# Minibinder mutations against a bacterial ArsR/SmtB family metalloregulator

The target was a bacterial metalloregulator, a transcription factor of the ArsR/SmtB family.

Target sequence: MQNEAALFKVLSDQTRLRMAVLLASHGETCVCRLAEALDEPDYKVSRHLGIMRSSGMVEARREGTWMYYKLVEPRHRLEECLQGCFRDCLAKHKTIKADMNRLEKATCAK

Starting binder sequence: SEEERRREVERLKAEIAEVIRELRKRPSLELMVRLFERLVRALRRVQRSYTPEAVERYRELLNRARAALRIGRADDR

Predicted structure:
């Protein structure tokens, strides 16, 4: 497990913080929906998810040709507090509300 | 020095408390990012100054950061 410094460094990026809040609020999500939510290319979102996965913050699940990501279940109080803050505080921020609206409207047509 | 390190930790705790107070009033992605940046800097300083005392202060900082990041004090109720 990465130390807490690695966790906080991952969250010191606004794009990754936005993704963490979306995953905390919406739940497990594929790369395509996250990319549409953030209005970013798939490859950039995938790179951020890789960083988050390497830190132990998210885990991936393959279903057919799709990769799904979710926040790892909290293993200790710090992670519980962070995920609670994402759902209950930061999700109300206007940027996150806009991200969530785009995520809910995403078609992920392939 | 050891005294200078102790003062730095106390300054960091005060900074974290202020950020958390403001975050509870008005949620802000910017304030949360700044909090995390401060925590990373503090943890890196402790890691670079590896001593038995530095390890114990690292543990204290982490415990205080966990408390400061909680929304409310559910465990105290």

All structures and effects on binding described here were predicted by computer, not measured.

## Step 1: p.Phe36Ile

Computed binding went down with p.Phe36Ile, in the binder's second helix. Neither the starting design nor the mutant could be placed reliably on the target, so contacts could not explain why the smaller, branched side chain did worse. The starting design remained the parent, the best design so far and the basis for the next mutation.

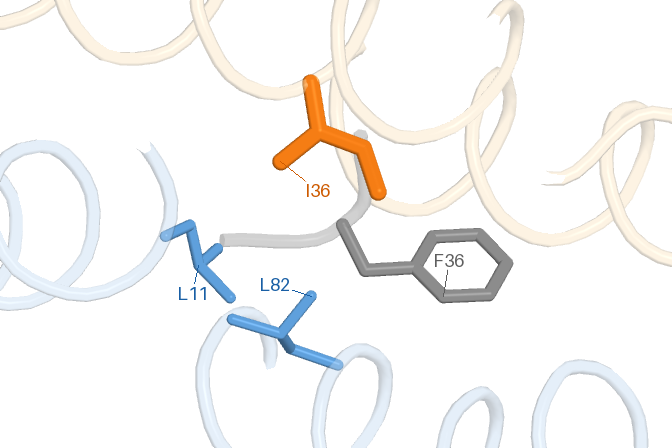
Binder p.Phe36Ile near target Leu11 and Leu82, with the old binder laid onto the new pose, the old side chain in gray, the new one in orange and target residues in blue. In every panel, a dashed line is a polar contact in that particular model; only those that persist from model to model count as bonds in the text.

## Step 2: p.Tyr58Arg

The third-helix mutation p.Tyr58Arg was predicted to stabilize the complex greatly. Whereas the parent had no dependable placement, the mutant docked with Arg58 forming a salt bridge to target Glu4 and a hydrogen bond to the backbone of target Met1. A long, positive side chain probably supplied an anchor at this acidic spot that tyrosine could not. This design became the parent.

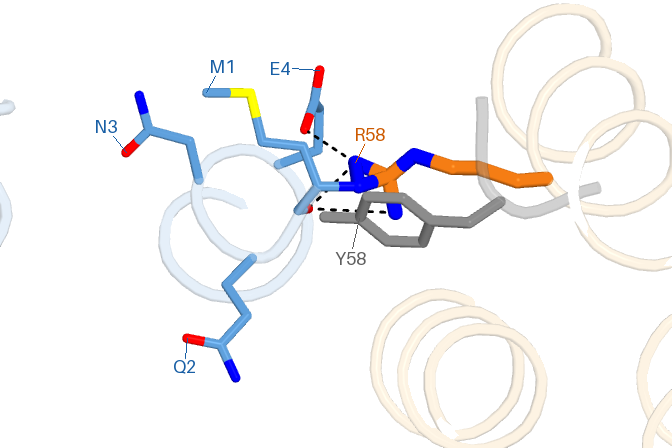
Binder p.Tyr58Arg beside target Met1, Gln2, Asn3 and Glu4.

## Step 3: p.Arg66Asn

With p.Arg66Asn, also in the third helix, computed binding went down. Arg66 had rested against target Arg77 and Cys81, despite sharing Arg77's positive charge. Asn66 only grazed target Leu78 and Cys81, suggesting that the lost packing outweighed any relief from repulsion. The mutation was dropped.

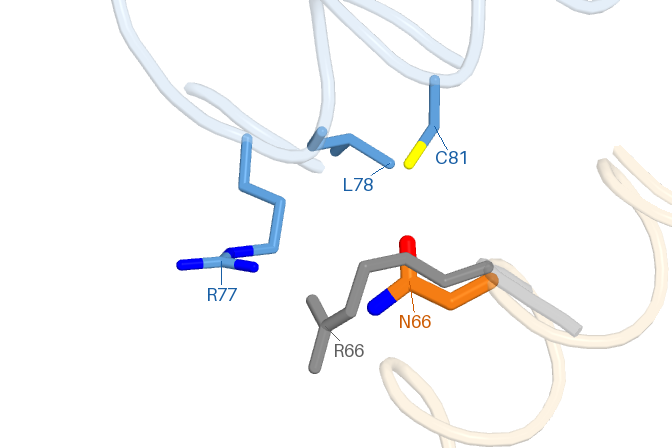
Binder p.Arg66Asn with target Arg77, Leu78 and Cys81.

## Step 4: p.Leu69Thr

The mutation p.Leu69Thr was predicted to destabilize the complex severely and was discarded. From the third helix, Leu69 had nestled against target Cys81, Leu82 and Cys85; with threonine there, the binder's placement became uncertain. A short, partly polar side chain was probably a poor cover for this hydrophobic patch.

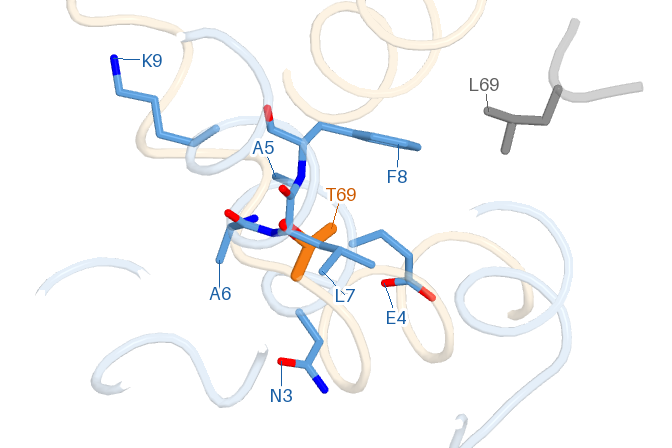
Binder p.Leu69Thr, with the variant laid onto the earlier design's pose and target Asn3 through Lys9 drawn.

## Step 5: p.Leu69Ile

Computed binding fell with p.Leu69Ile. Isoleucine met target Cys81, Leu82 and Cys85 just as leucine had, so the contacts alone did not explain the drop. Isoleucine is equally large but branches closer to the backbone, which may have suited the patch or the binder's helix less well. Leu69 stayed.

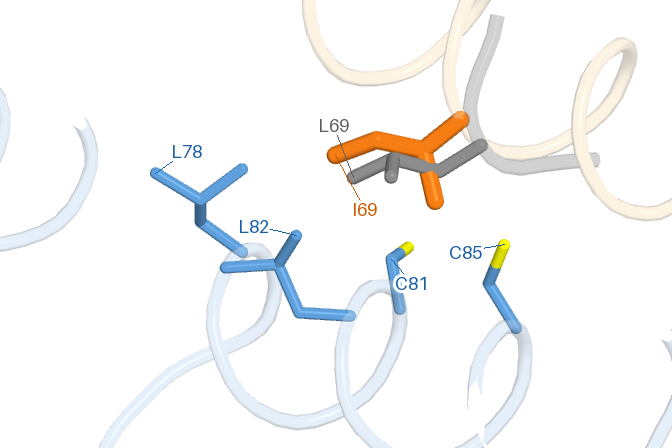
Binder p.Leu69Ile among target Leu78, Cys81, Leu82 and Cys85.

## Step 6: p.Arg66Tyr

Computed binding went up with p.Arg66Tyr. Tyrosine kept arginine's contacts with target Arg77 and Cys81, added packing against target Leu78 and hydrogen-bonded to that leucine's backbone. Like asparagine, it removed a positive charge near Arg77, but its broad ring probably also provided the surface that asparagine lacked. The mutation joined Arg58 in the parent.

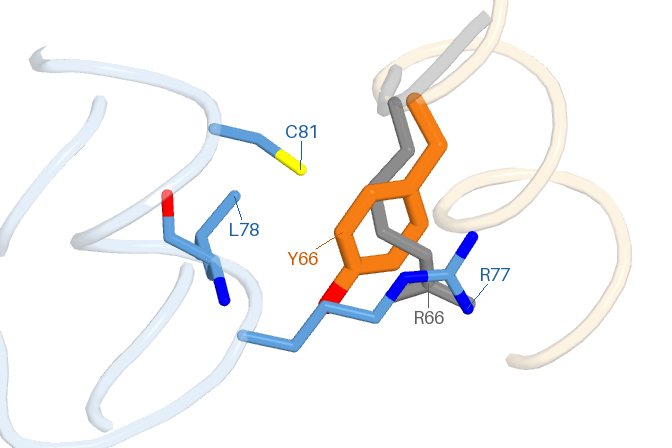
Binder p.Arg66Tyr alongside target Arg77, Leu78 and Cys81.

## Step 7: p.Val40Ala/p.Tyr50Lys

Together, p.Val40Ala/p.Tyr50Lys were predicted to stabilize the complex. Ala40, in the second helix, lay against target Phe8 and Lys9 as valine had. Loop position 50 had no lasting contact with the target as either tyrosine or lysine.

Elsewhere, binder Phe36 gained contact with target Leu17, binder Glu37 with target Ser12 and binder Leu43 with target Glu4, while binder Leu29 lost target Leu17. The smaller alanine may have let the helix settle differently, but neither mutation was tried alone, so neither could be credited. Both were carried forward.

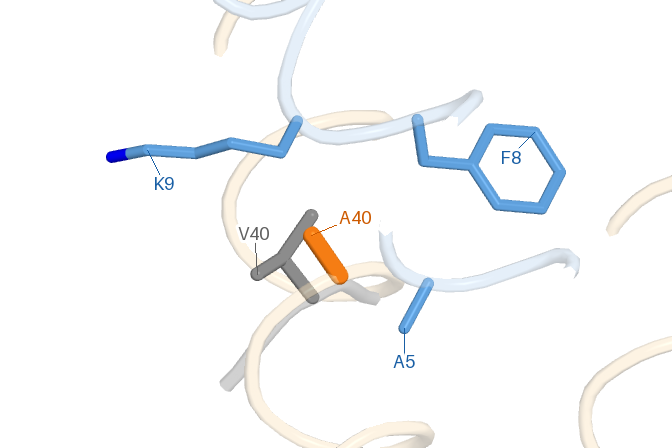
Binder p.Val40Ala facing target Ala5, Phe8 and Lys9.

## Step 8: p.Arg44His

Computed binding was about the same after p.Arg44His, in the second helix. Arg44 had only brushed target Ala5 and Lys9, and histidine retained a light touch on Ala5. This peripheral side chain apparently contributed little either way, and the parent was kept.

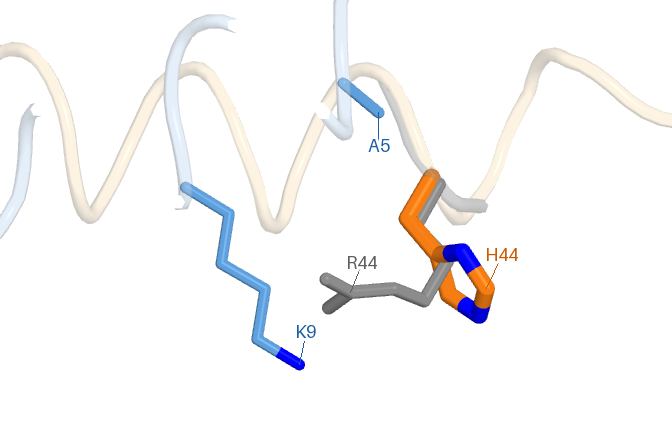
Binder p.Arg44His near target Ala5 and Lys9.

## Step 9: p.Gln47Asn

The loop mutation p.Gln47Asn left computed binding essentially unchanged and was not adopted. Glutamine had skimmed target Asn3 and Ala5, while the shorter amide reached only Ala5. The lost contact was probably too faint to matter.

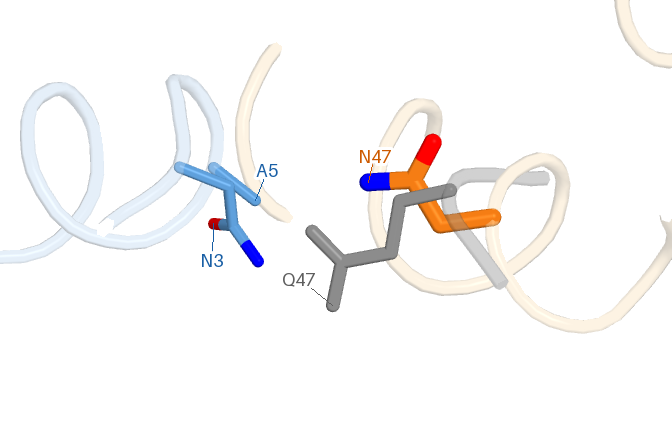
Binder p.Gln47Asn with target Asn3 and Ala5.

## Step 10: p.Glu37Leu

In the second helix, p.Glu37Leu was predicted neither to stabilize nor to destabilize the complex appreciably. Leucine leaned on target Ser12 as glutamate had, and a hydrophobic group seemed to offer no advantage beside that small polar residue. Binder Arg73 lost contact with target Cys89 at no evident cost. The parent kept Glu37.

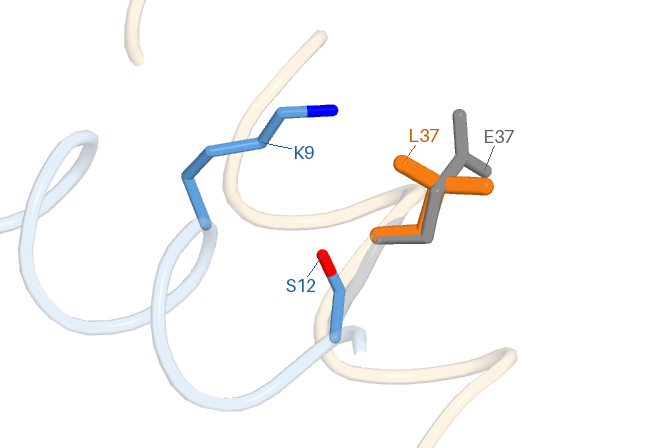
Binder p.Glu37Leu beside target Lys9 and Ser12.

## Step 11: p.Phe36Met

Computed binding held roughly steady with p.Phe36Met. The phenylalanine ring had sat among target Phe8, Leu11, Ser12, Leu17 and Leu82. Methionine retained Phe8, Leu11 and Ser12, while binder Arg73 again lost target Cys89. A flexible hydrophobic chain apparently filled enough of the site. The earlier drop with isoleucine might reflect its branched shape, although that step used a different parent. Phe36 was retained.

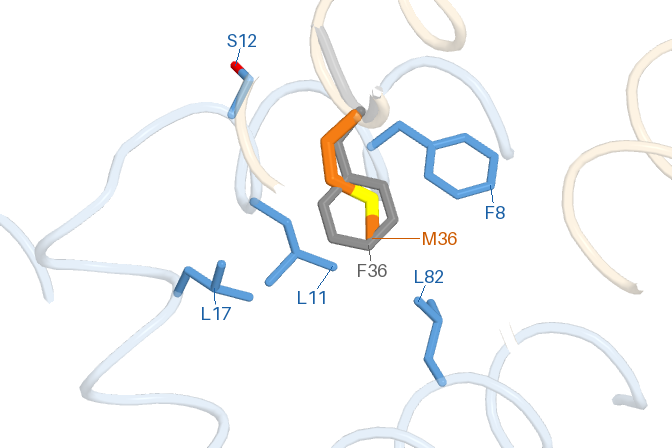
Binder p.Phe36Met among target Phe8, Leu11, Ser12, Leu17 and Leu82.

## Step 12: p.Leu43Tyr/p.Leu62Asp

The pair p.Leu43Tyr/p.Leu62Asp was predicted to destabilize the complex. In the second helix, Tyr43 preserved leucine's contacts with target Glu4, Ala5 and Phe8. In the third, Leu62 had lain against target Glu4, but Asp62 made no persistent contact. Binder Arg73 also lost target Cys89.

A short, negative side chain would be a poor neighbor for Glu4, though the bulkier tyrosine could also have been responsible. The effects could not be separated, and both mutations were dropped.

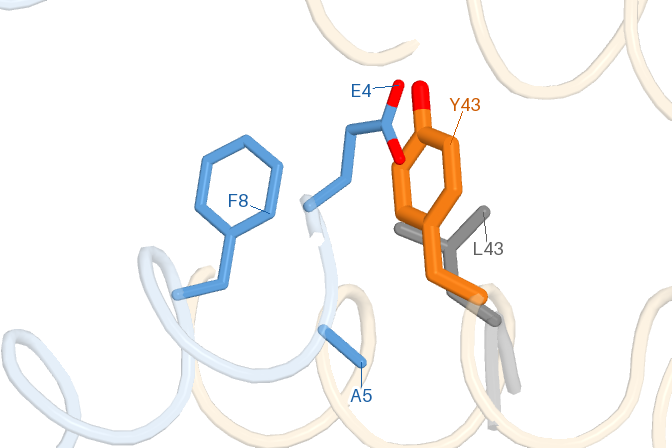
Binder p.Leu43Tyr facing target Glu4, Ala5 and Phe8.

## Step 13: p.Leu69Tyr

With p.Leu69Tyr, computed binding went down sharply. Tyrosine still touched target Cys81, Leu82 and Cys85, but binder Val33 lost its packing with target Leu17, as did binder Arg73 with target Asp88. Binder Arg70 was no longer near the like-charged target Arg77, which evidently did not compensate. The larger ring may have pushed the binder out of its close fit. Leucine stayed, having outperformed threonine, isoleucine and tyrosine.

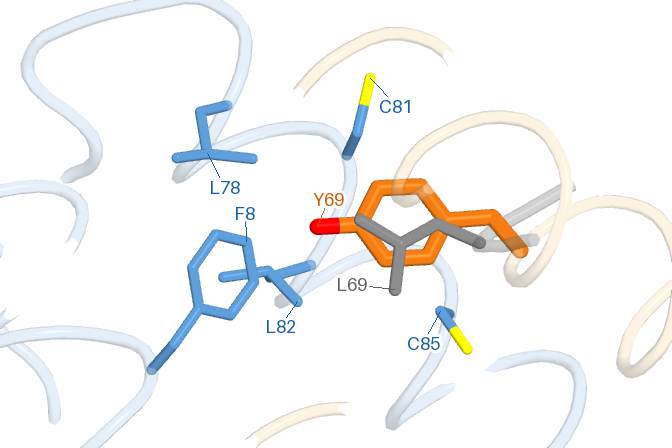
Binder p.Leu69Tyr with target Phe8, Leu78, Cys81, Leu82 and Cys85.

## Step 14: p.Glu37Arg

Reversing a charge with p.Glu37Arg made little difference to computed binding. Arginine rested on target Ser12, as glutamate and leucine had, so this contact seemed indifferent to side-chain charge. The parent was unchanged.

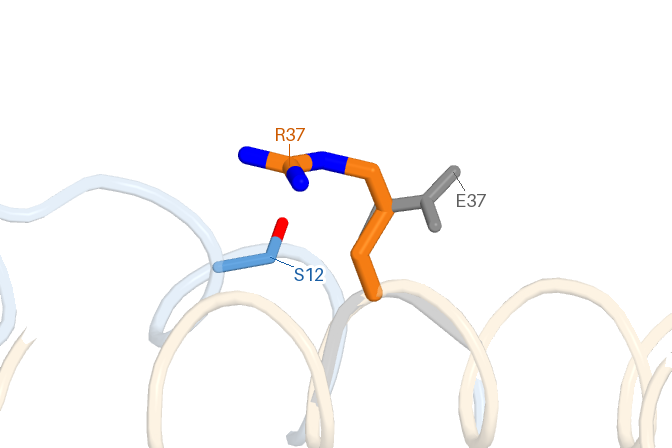
Binder p.Glu37Arg next to target Ser12.

## Step 15: p.Leu29Gln

Predicted stability stayed about level after p.Leu29Gln, near the start of the second helix. Leucine had contacted target His93, Thr95 and Ile96, and glutamine kept Thr95 and Ile96. The site may have been exposed enough to accept a polar chain of similar size. The mutation was not carried forward.

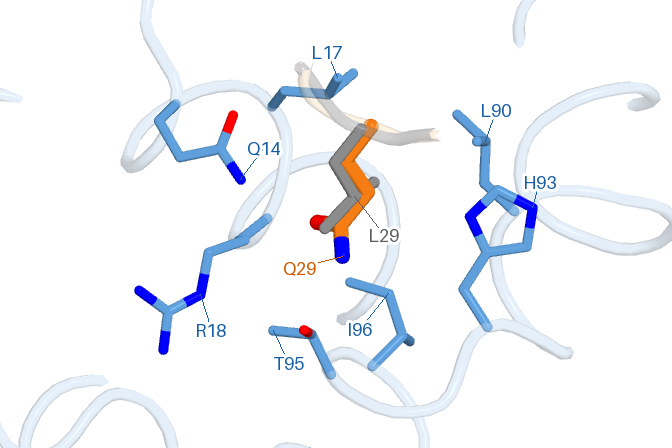
Binder p.Leu29Gln near target Gln14, Leu17, Arg18, Leu90, His93, Thr95 and Ile96.

## Step 16: p.Gln47Glu

Computed binding hardly moved with p.Gln47Glu. Glutamate made the same glancing contacts with target Asn3 and Ala5 as glutamine, and its charge found no partner on the target. As with asparagine, this loop position appeared to matter little, and Gln47 remained.

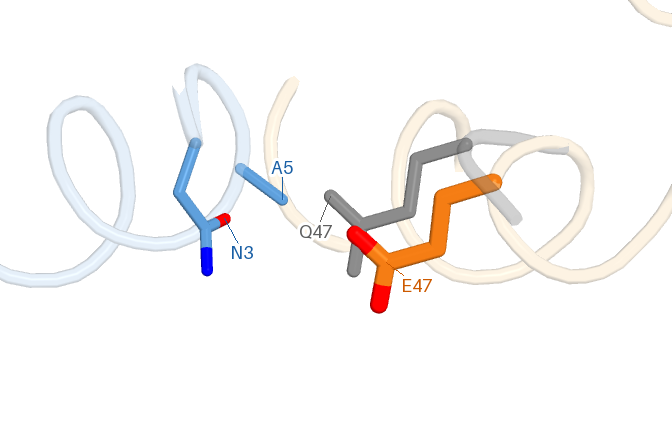
Binder p.Gln47Glu beside target Asn3 and Ala5.

## Step 17: p.Met32Ala

Shortening a second-helix side chain with p.Met32Ala was predicted to destabilize the complex. Methionine had reached target Leu90, whereas alanine only grazed target Leu17. Binder Arg73 also lost its packing against target Asp88 and Cys89. The long hydrophobic chain probably helped seat this end of the interface, and the parent kept it.

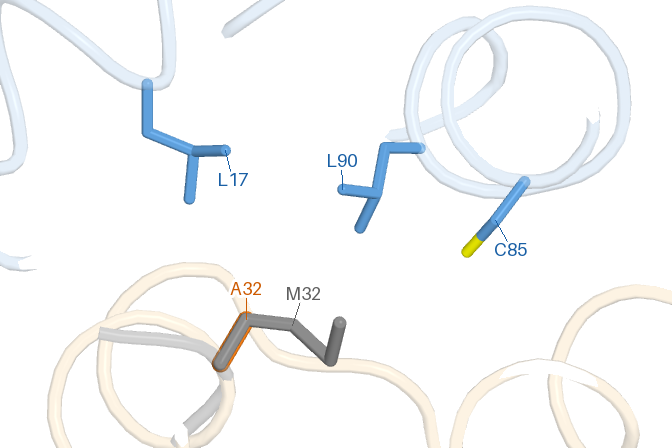
Binder p.Met32Ala with target Leu17, Cys85 and Leu90.

## Step 18: p.Pro27Glu

Computed binding went down steeply with p.Pro27Glu, in the loop before the second helix. Proline and glutamate both made only faint contact with target His93. Binder Met32 gained contact with target Leu17 and binder Glu37 formed a salt bridge with target Lys9, while binder Arg73 lost target Cys89.

These changes did not explain so large a drop. Proline's rigidity may have helped hold the loop in shape. The mutation was discarded.

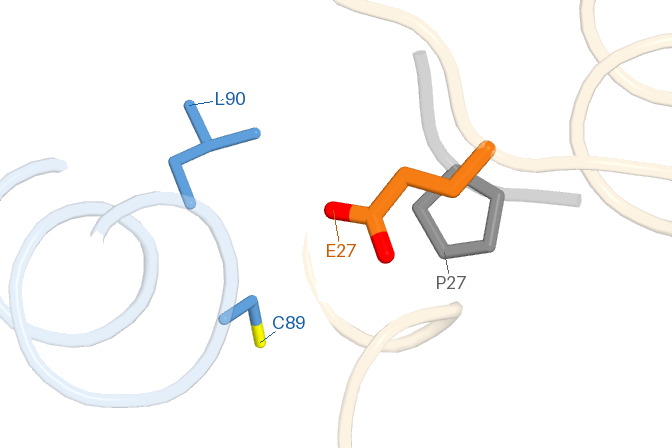
Binder p.Pro27Glu with target Cys89 and Leu90.

## The design with p.Val40Ala/p.Tyr50Lys/p.Tyr58Arg/p.Arg66Tyr

The best design overall was the parent established in step 7. Its computed binding was far above that of the starting design, and its interface was predicted with confidence.

Final binder sequence: SEEERRREVERLKAEIAEVIRELRKRPSLELMVRLFERLARALRRVQRSKTPEAVERRRELLNRAYAALRIGRADDR

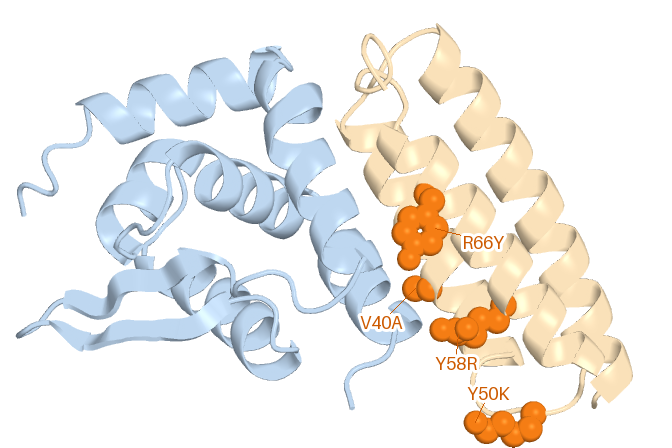
The whole final complex, with the target in pale blue, the binder in pale orange and the side chains that differ from the start as orange spheres.

## What the predictions favored against this target

The predictions favored a largely hydrophobic face spread over the binder's second and third helices. Binder Phe36, Leu39, Ala40, Leu43 and Ala65 gathered around target Phe8, and binder Val33 and Phe36 covered target Leu17. Position 36 accepted phenylalanine or methionine, position 32 favored a side chain long enough to reach target Leu90, and position 69 preferred leucine against target Cys81, Leu82 and Cys85. At position 66, a large uncharged ring suited target Arg77, Leu78 and Cys81. Ala40 and Lys50 were supported only as a pair.

Positive residues flanked this face. Binder Arg58, whose introduction brought the largest predicted gain, formed a salt bridge with target Glu4. Binder Arg73 did the same with target Asp88, although it was never mutated. Binder positions 29, 37, 44 and 47 tolerated the replacements tried without benefiting from them.

The predictions argued against polar, beta-branched or aromatic replacements for binder Leu69, short side chains at positions 32 and 66, and glutamate in place of Pro27. They also disfavored Tyr43 combined with Asp62 and, on the weaker evidence of an uncertain pose, isoleucine at position 36.